# Mutating a minibinder against a LuxR family regulator

Our target was a LuxR family transcriptional regulator from Streptomycetaceae.

Target sequence: MRTIYLDSVRANRPTVEHADWLTRLGGRVSTVPTLPTRMILMDRRIAMISVSSDDTAAGAVLLTGQGTLTALCALFETTWEAAQPLGHLVPTDPNGLTGQQAAALRLLAEGHTDETTAKRLGVSHRTARRIASEPMDRLSARNRFEAGVRAVQRGWLPTRP

Starting binder: EIMIMLQYNDDDDDFAKEDMLQLLKQAAKQVGKELKKEIKKLAKFFLKIYDEMEKYYEKDNKKYKKIIKKFKKILKAIIKKLDKLDD

Predicted complex (target, then binder):
């Protein structure tokens, strides 16, 4: 069994202890800064996907089509390869930013609210502001506009795809 | 193999596995007879995992033990619901 969580679960002791249990039973756990969806894939034959990433109560879709399962399995494998194992330190990028910090800065520069940024990172509003504050301090930025401009100027963010 | 992606929310102090149990519960509501056996097999697999976890928590870890018992109760309810859908 392989499980991908958000990086934010690393601060949740009950979840970390549960993940340690899974690894002792032969499971593997990794984390990423953001995820596109929630899903469970069984034996490459059945997929369960949430209807809405923003609303856990919205329901689930069950999928069995081979073309769809091939695509969803590829999505999982690609995300898994980019993920950091739970028992390892989360690395910083070449700019000295964690994945969460880089994602927070990108979301701010794209004009997302603090609330949306918090939801995408899987953290509280207060925690999302704390994650963003360190890169903003390093940029000497007083506001989001200034942070976005200086981040692009320093090459911490792309100039637009 | 079972592969899982979960979007745990830090505003929730519960285990991130509650997110997985909610997805599994919603799948169980929508499942037809053909996939019912596979959903039930998954629920039983997690129930076995949580049984093993419960055995190792010390008395001084009562909070975690209560959370595990809550998850086992949810999984048992899912299995019962799926059994009732059998003809």
């Amino acid at each position: 069994m392989r499980t991908i969580y958000l990086d934010s679960v690393r601060a949740n002791r009950p979840t970390v202890e549960h993940a340690d249990w899974l690894t002792r039973l032969g499971g593997r756990v990794s984390t990423v800064p953001t995820l596109p969806t929630r899903m469970i894939l069984m034996d490459r034959r059945i997929a369960m996907i949430s209807v809405s990433s923003d609303d856990t109560a919205a329901g689930a879709v069950l999928l069995t089509g081979q073309g769809t399962l091939t695509a969803l399995c590829a999505l999982f494998e690609t995300t898994w390869e980019a993920a950091q194992p739970l028992g390892h330190l989360v690395p910083t990028d070449p700019n000295g930013l964690t994945g969460q910090q880089a994602a927070a800065l990108r979301l701010l520069a794209e004009g997302h609210t603090d609330e949306t940024t918090a939801k995408r990172l899987g953290v509280s509003h207060r925690t999302a502001r704390r994650i963003a504050s360190e890169p903003m301090d390093r940029l000497s930025a007083r506001n989001r506009f200034e942070a976005g401009v200086r981040a692009v100027q320093r090459g911490w963010l792309p100039t637009r795809p | 193999e079972i592969m899982i992606m979960l979007q745990y929310n830090d505003d929730d102090d519960d285990f991130a596995k509650e997110d997985m149990l909610q997805l599994l519960k919603q799948a169980a509501k929508q499942v037809g007879k053909e996939l019912k056996k596979e959903i039930k097999k998954l629920a039983k697999f997690f129930l076995k995992i949580y049984d093993e976890m419960e055995k190792y928590y010390e008395k001084d870890n009562k909070k975690y033990k209560k959370i595990i018992k809550k998850f086992k109760k949810i999984l048992k309810a899912i299995i019962k619901k799926l059994d009732k859908l059998d003809d």

All the structures and binding effects here were computed rather than measured, and they could be mistaken.

## I2E and L6F

We began with binder mutations I2E and L6F, and the predicted effect was strongly negative. Both positions lay in the binder's strand, whose backbone paired with the target's R2 and I4, while I2 rested against M1 and L6 against Y5. The mutant could not be placed reliably, perhaps because charge or bulk disturbed that pairing.

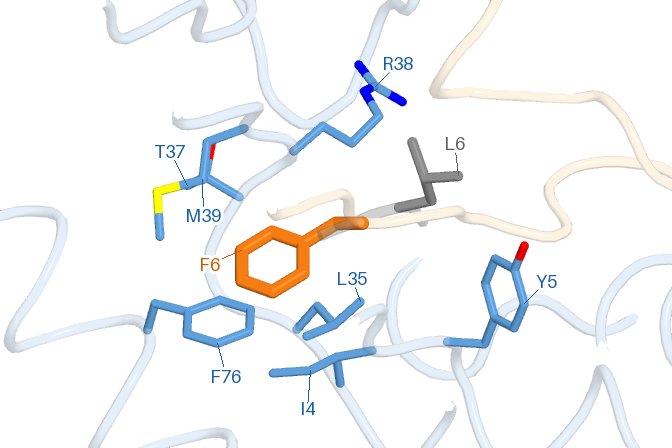
L6F near target I4, Y5 and R38, with the old side chain gray, the new one orange and target residues blue. In every panel, a dashed line is a polar contact in that particular model; the description keeps to bonds found in a majority of the models.

## M3Q, M5F and Q30R

With M3Q, M5F and Q30R, computed binding went down. In the strand, Q3 gained a hydrogen bond to target E77 but left R44, and F5 added target P36 and R38 to its mostly hydrophobic neighbors. In the first helix, R30 lost glutamine's hydrogen bond to the target's A60 backbone. The new contacts apparently did not compensate.

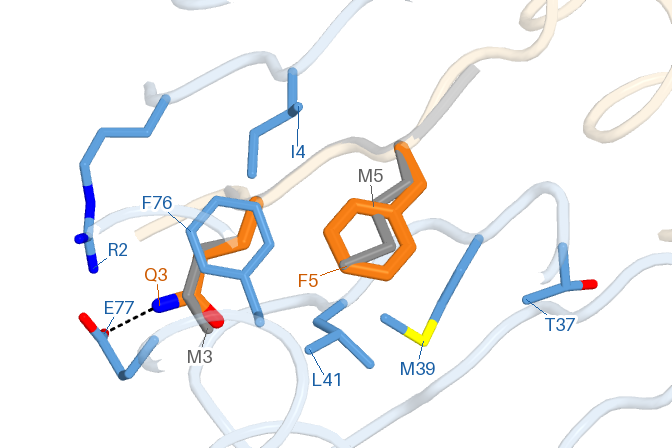
M5F and M3Q among target M39, L41, F76 and E77.

## Q7S, F15M and E38G

Q7S, F15M and E38G brought a large predicted loss, with no dependable binding arrangement. Loop residue Q7 had hydrogen-bonded to the target's L35 backbone, and F15 had lain against target P14, T15 and H18. Glycine removed the side chain that formed a salt bridge with target R45, and may also have loosened the binder's second helix.

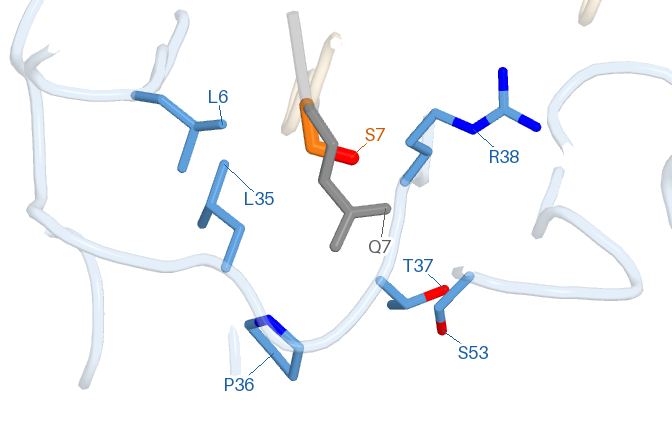
Q7S beside target L35, T37 and R38.

## F15Y, D19E and L24A

The combination of F15Y, D19E and L24A was computed to be very unfavorable, leaving the binder's position uncertain. It added a hydroxyl to the loop's ring, lengthened the acid paired with target R38, and trimmed the leucine touching target M48. Even conservative changes can upset a close fit.

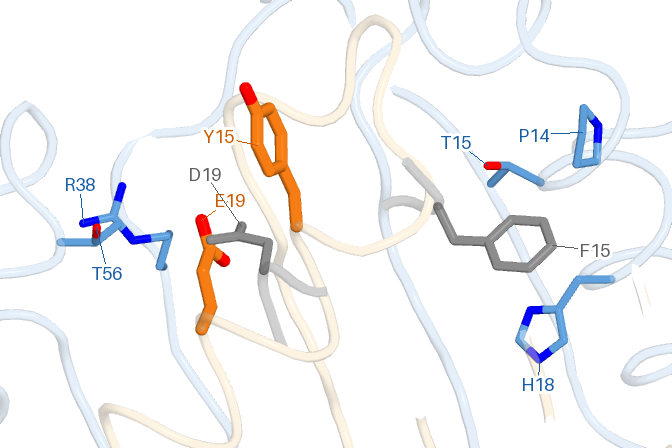
D19E and F15Y with target P14, H18 and R38.

## Y8N, D14H and Q22H

After Y8N, D14H and Q22H, computed binding stayed about level. N8 traded contacts with target V9 and N12 for a hydrogen bond to target S8, and H14's backbone bonded to N12. H22 lost hold of target T56. These exchanges may have balanced out, and we kept the parent sequence.

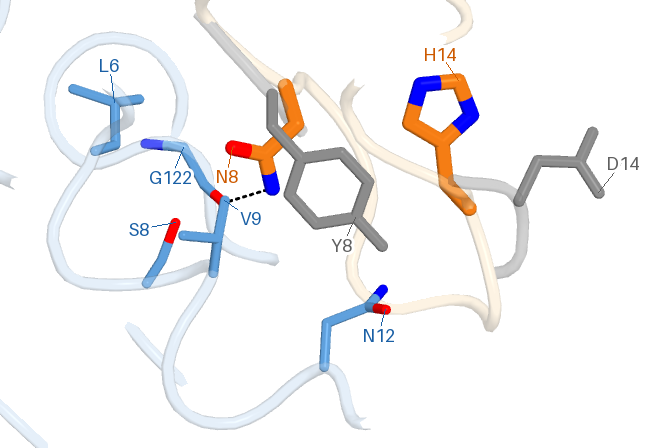
Y8N and D14H near target S8, V9 and N12.

## F15Y and D19T

For F15Y with D19T, the predicted effect was negative. Y15 no longer sat steadily on the target, and neutral T19 touched target R38 without aspartate's salt bridge. Either loss could have been responsible.

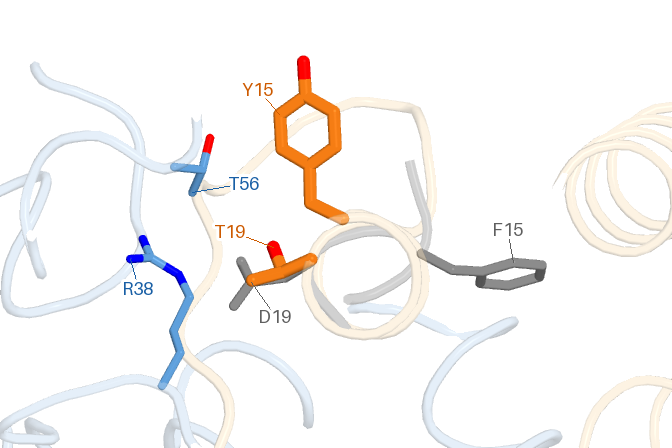
F15Y and D19T with target R38 and T56, the old binder laid onto the new pose.

## M3D, Q7A and F15A

Computed binding fell sharply with M3D, Q7A and F15A, and no trustworthy complex emerged. M3 had nestled against target L41, R44 and F76, a partly greasy site probably ill suited to a short acid. The alanines also stripped away the loop's amide and ring.

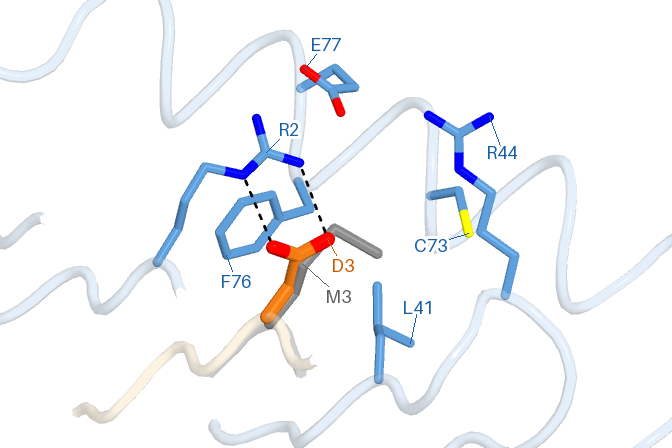
M3D near target L41, R44 and F76.

## Q26H, Y56L and Y64E

Q26H, Y56L and Y64E were predicted to be roughly neutral. H26 lay against target G59 and A60 but lost the hydrogen bond to T56, while L56 preserved contact with target W21. E64 put a negative charge near target E17, a cost that new contacts elsewhere may have offset. The parent sequence stayed.

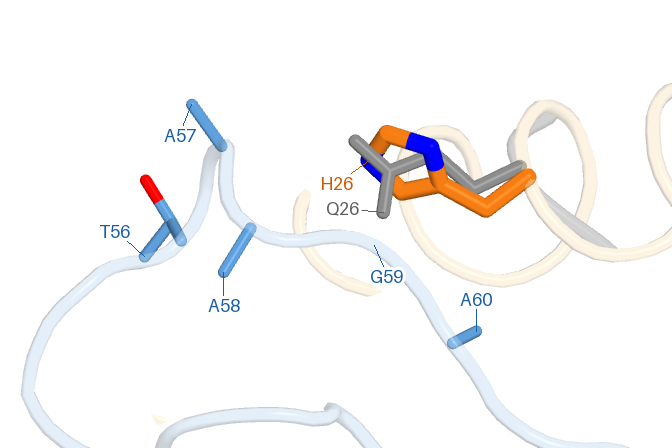
Q26H beside target T56, G59 and A60.

## Q7R and L24K

A steep predicted loss followed Q7R and L24K, with no settled placement. Q7 had touched target R38, and L24 had touched target M48. The likely trouble was positive charge beside an arginine, on a hydrophobic patch, or both.

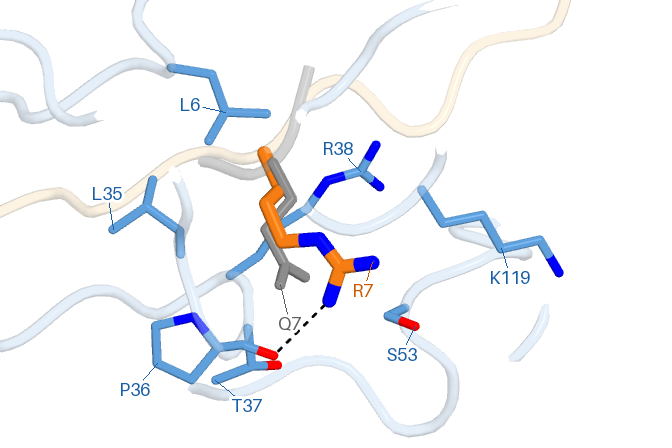
Q7R near target L35, T37 and R38.

## I2A, A16S and F45L

I2A, A16S and F45L together were computed to be highly unfavorable, and the docking became unreliable. I2 had leaned on target M1, which F45 only grazed, and A16 had met target Y5. Shrinking or adding polarity to these side chains may have weakened the hydrophobic cover around the strand.

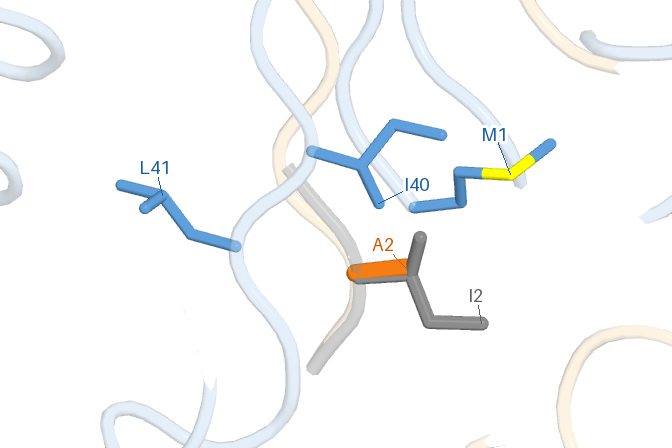
I2A with target M1, I40 and L41.

## F15W, V31I and L42D

With F15W, V31I and L42D, the predicted effect was heavily negative and the complex poorly defined. The first two enlarged side chains touching target H18 and L62, respectively. The third put an acid where the second helix met target M42, a plausible culprit because burying charge is costly.

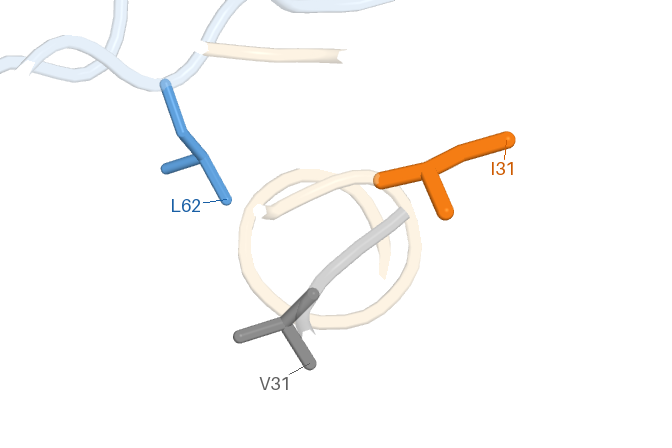
V31I beside target L62, the variant laid onto the earlier design's pose.

## E1Y, Q26E and Y57E

E1Y, Q26E and Y57E sent computed binding far down, without a credible arrangement. Terminal E1 had formed a salt bridge with target R2 and backbone hydrogen bonds with D43. Q26 had bonded to the target's T56 backbone, which a charged glutamate cannot donate to. Y57 had only brushed the target.

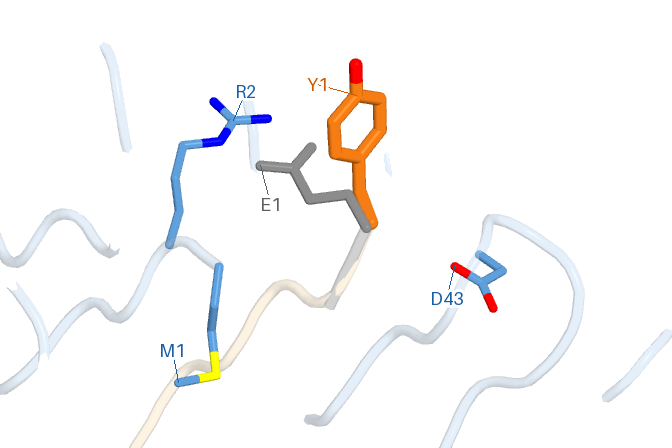
E1Y near target M1, R2 and D43.

## E1Y and D19W

Pairing E1Y with D19W also gave a large predicted loss and an unresolved placement. Aromatic rings replaced the acids paired with target R2 and R38, so lost charge pairing or added bulk could explain it.

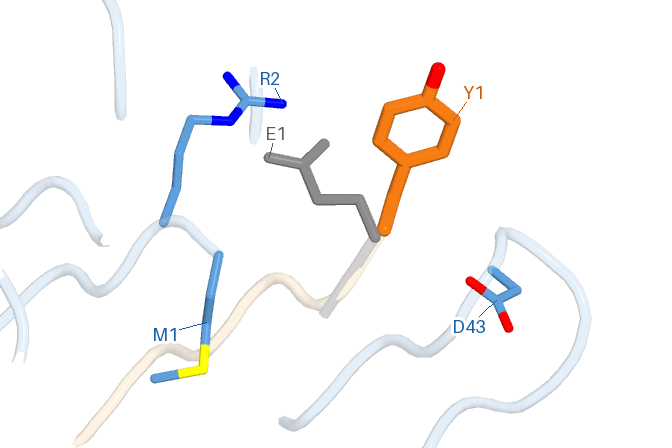
E1Y with target R2 and D43.

## Q30Y, I39Y and E52M

Q30Y, I39Y and E52M were computed to be unfavorable, and the binder's position was again doubtful. Q30 had bonded to the target's A60 backbone, I39 had touched target M48, and E52 had hardly reached W21. The tyrosines may have crowded the helices against the target.

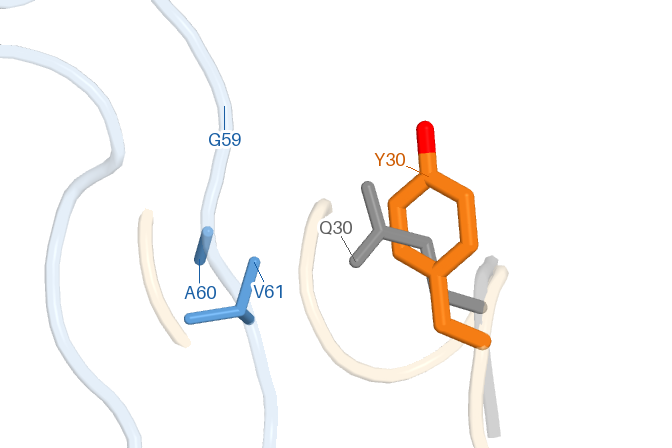
Q30Y beside target G59, A60 and V61.

## Q7P and D11P

The loop mutations Q7P and D11P produced a predicted gain. P7 gave up the hydrogen bond to target L35 but fitted against L35, T37 and R38. P11 reached target V123, where aspartate had made no lasting contact. Binder N9 gained hydrogen bonds to target S8, while Y8 lost contacts. Proline restricts the backbone, so the pair may have preshaped the loop. This design became the parent sequence.

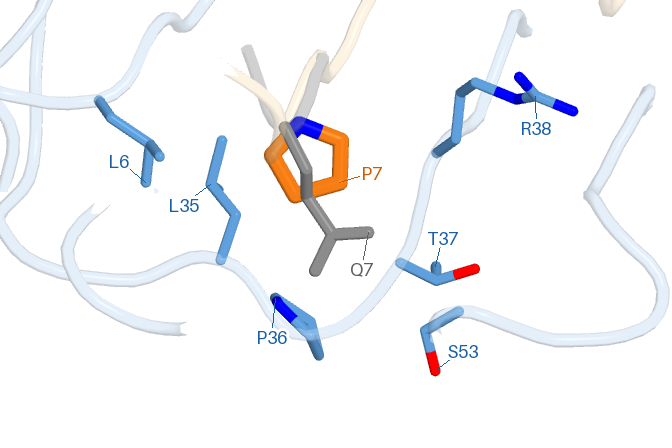
Q7P beside target L35, T37 and R38.

## E1Y, D19E and E52D

On that background, E1Y, D19E and E52D had a strongly negative predicted effect, with no reliable complex. They removed the acid facing target R2, lengthened the one facing R38, and shortened one that scarcely met W21. Every design containing E1Y had fared poorly, though it was never tested alone.

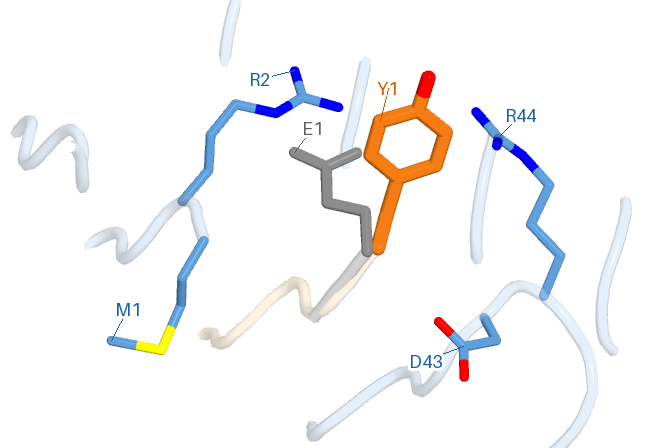
E1Y among target R2, D43 and R44.

## I2Y, M3W and K17Q

Computed binding went up with I2Y, M3W and K17Q. The strand kept its backbone pairing, while Y2 shifted from target M1 to M42. W3 retained methionine's neighbors and added target C73 and E77, suggesting room for a broad ring. In the first helix, Q17 gained hydrogen bonds to target Y5 and H18. Binder E1 lost its salt bridge, so that bridge seemed dispensable here. All three mutations entered the parent sequence.

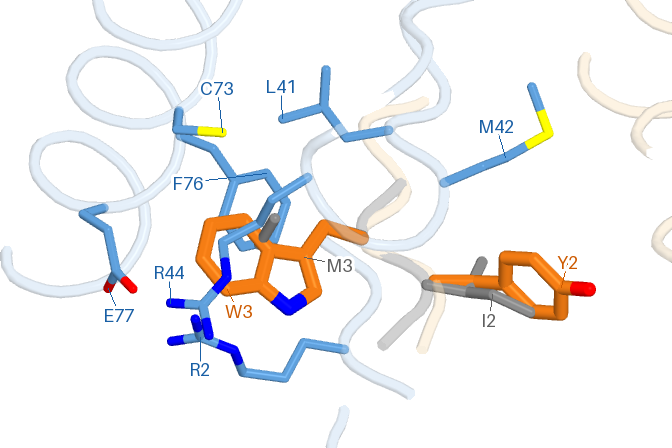
M3W and I2Y among target L41, M42, C73, F76 and E77.

## Y8S, Q17Y and A27N

For Y8S, Q17Y and A27N, the predicted effect was positive. Binder S8 exchanged contact with target V9 for a hydrogen bond to R38. Y17 gave up glutamine's hydrogen bonds but bonded to target T3 and spread across T3, Y5, H18 and L22. N27 kept target L62 and lost M48. The ring's wider coverage was a plausible contributor, though no design isolated it. We carried all three forward.

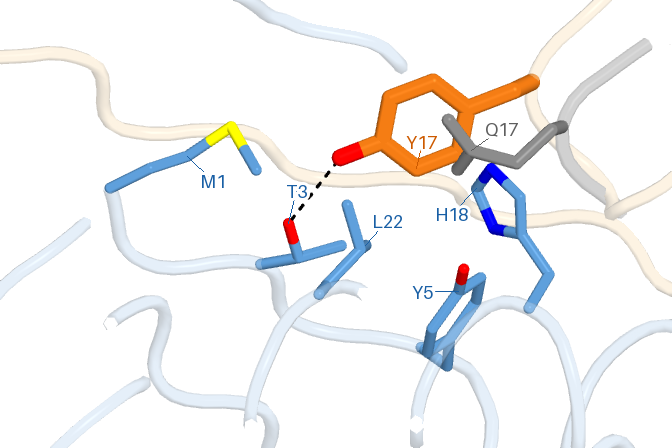
Q17Y among target T3, Y5, H18 and L22.

## What the predictions favor

That last design was the best overall, with a confidently modelled interface and a large predicted gain over the start. It carried I2Y, M3W, Q7P, Y8S, D11P, K17Y and A27N.

Final binder: EYWIMLPSNDPDDDFAYEDMLQLLKQNAKQVGKELKKEIKKLAKFFLKIYDEMEKYYEKDNKKYKKIIKKFKKILKAIIKKLDKLDD

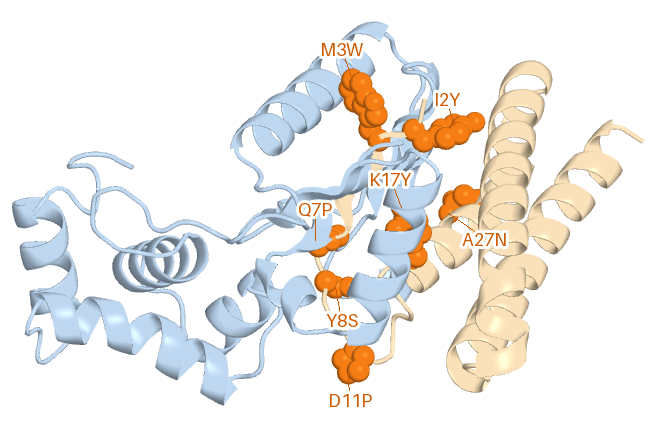
The final complex, with the target pale blue, the binder pale orange and side chains that differ from the start as orange spheres.

Because mutations always came in groups, single-position preferences remain inferences. The predictions favor a binder strand whose backbone pairs with target R2, I4, M39 and L41. They favor aromatics at binder positions 2 and 3, facing target M42 and F76 respectively, with hydrophobic I4, M5 and L6 following. In the loop, they favor prolines at 7 and 11, a small polar residue at 8, and phenylalanine at 15.

On the helices, the predictions favor tyrosine at 17 to span target Y5 and H18, and nonpolar M20, L23, L24, I39 and L42 over target I40, M42 and M48. Binder E38 supplies an acid for target R45, and D19 is worth keeping, although its final partner was target T56. Positions 56 and 64 appeared more tolerant. The predictions argue against charge at binder positions 2, 3, 24 and 42, tyrosine at 1, and replacing F15 or D19.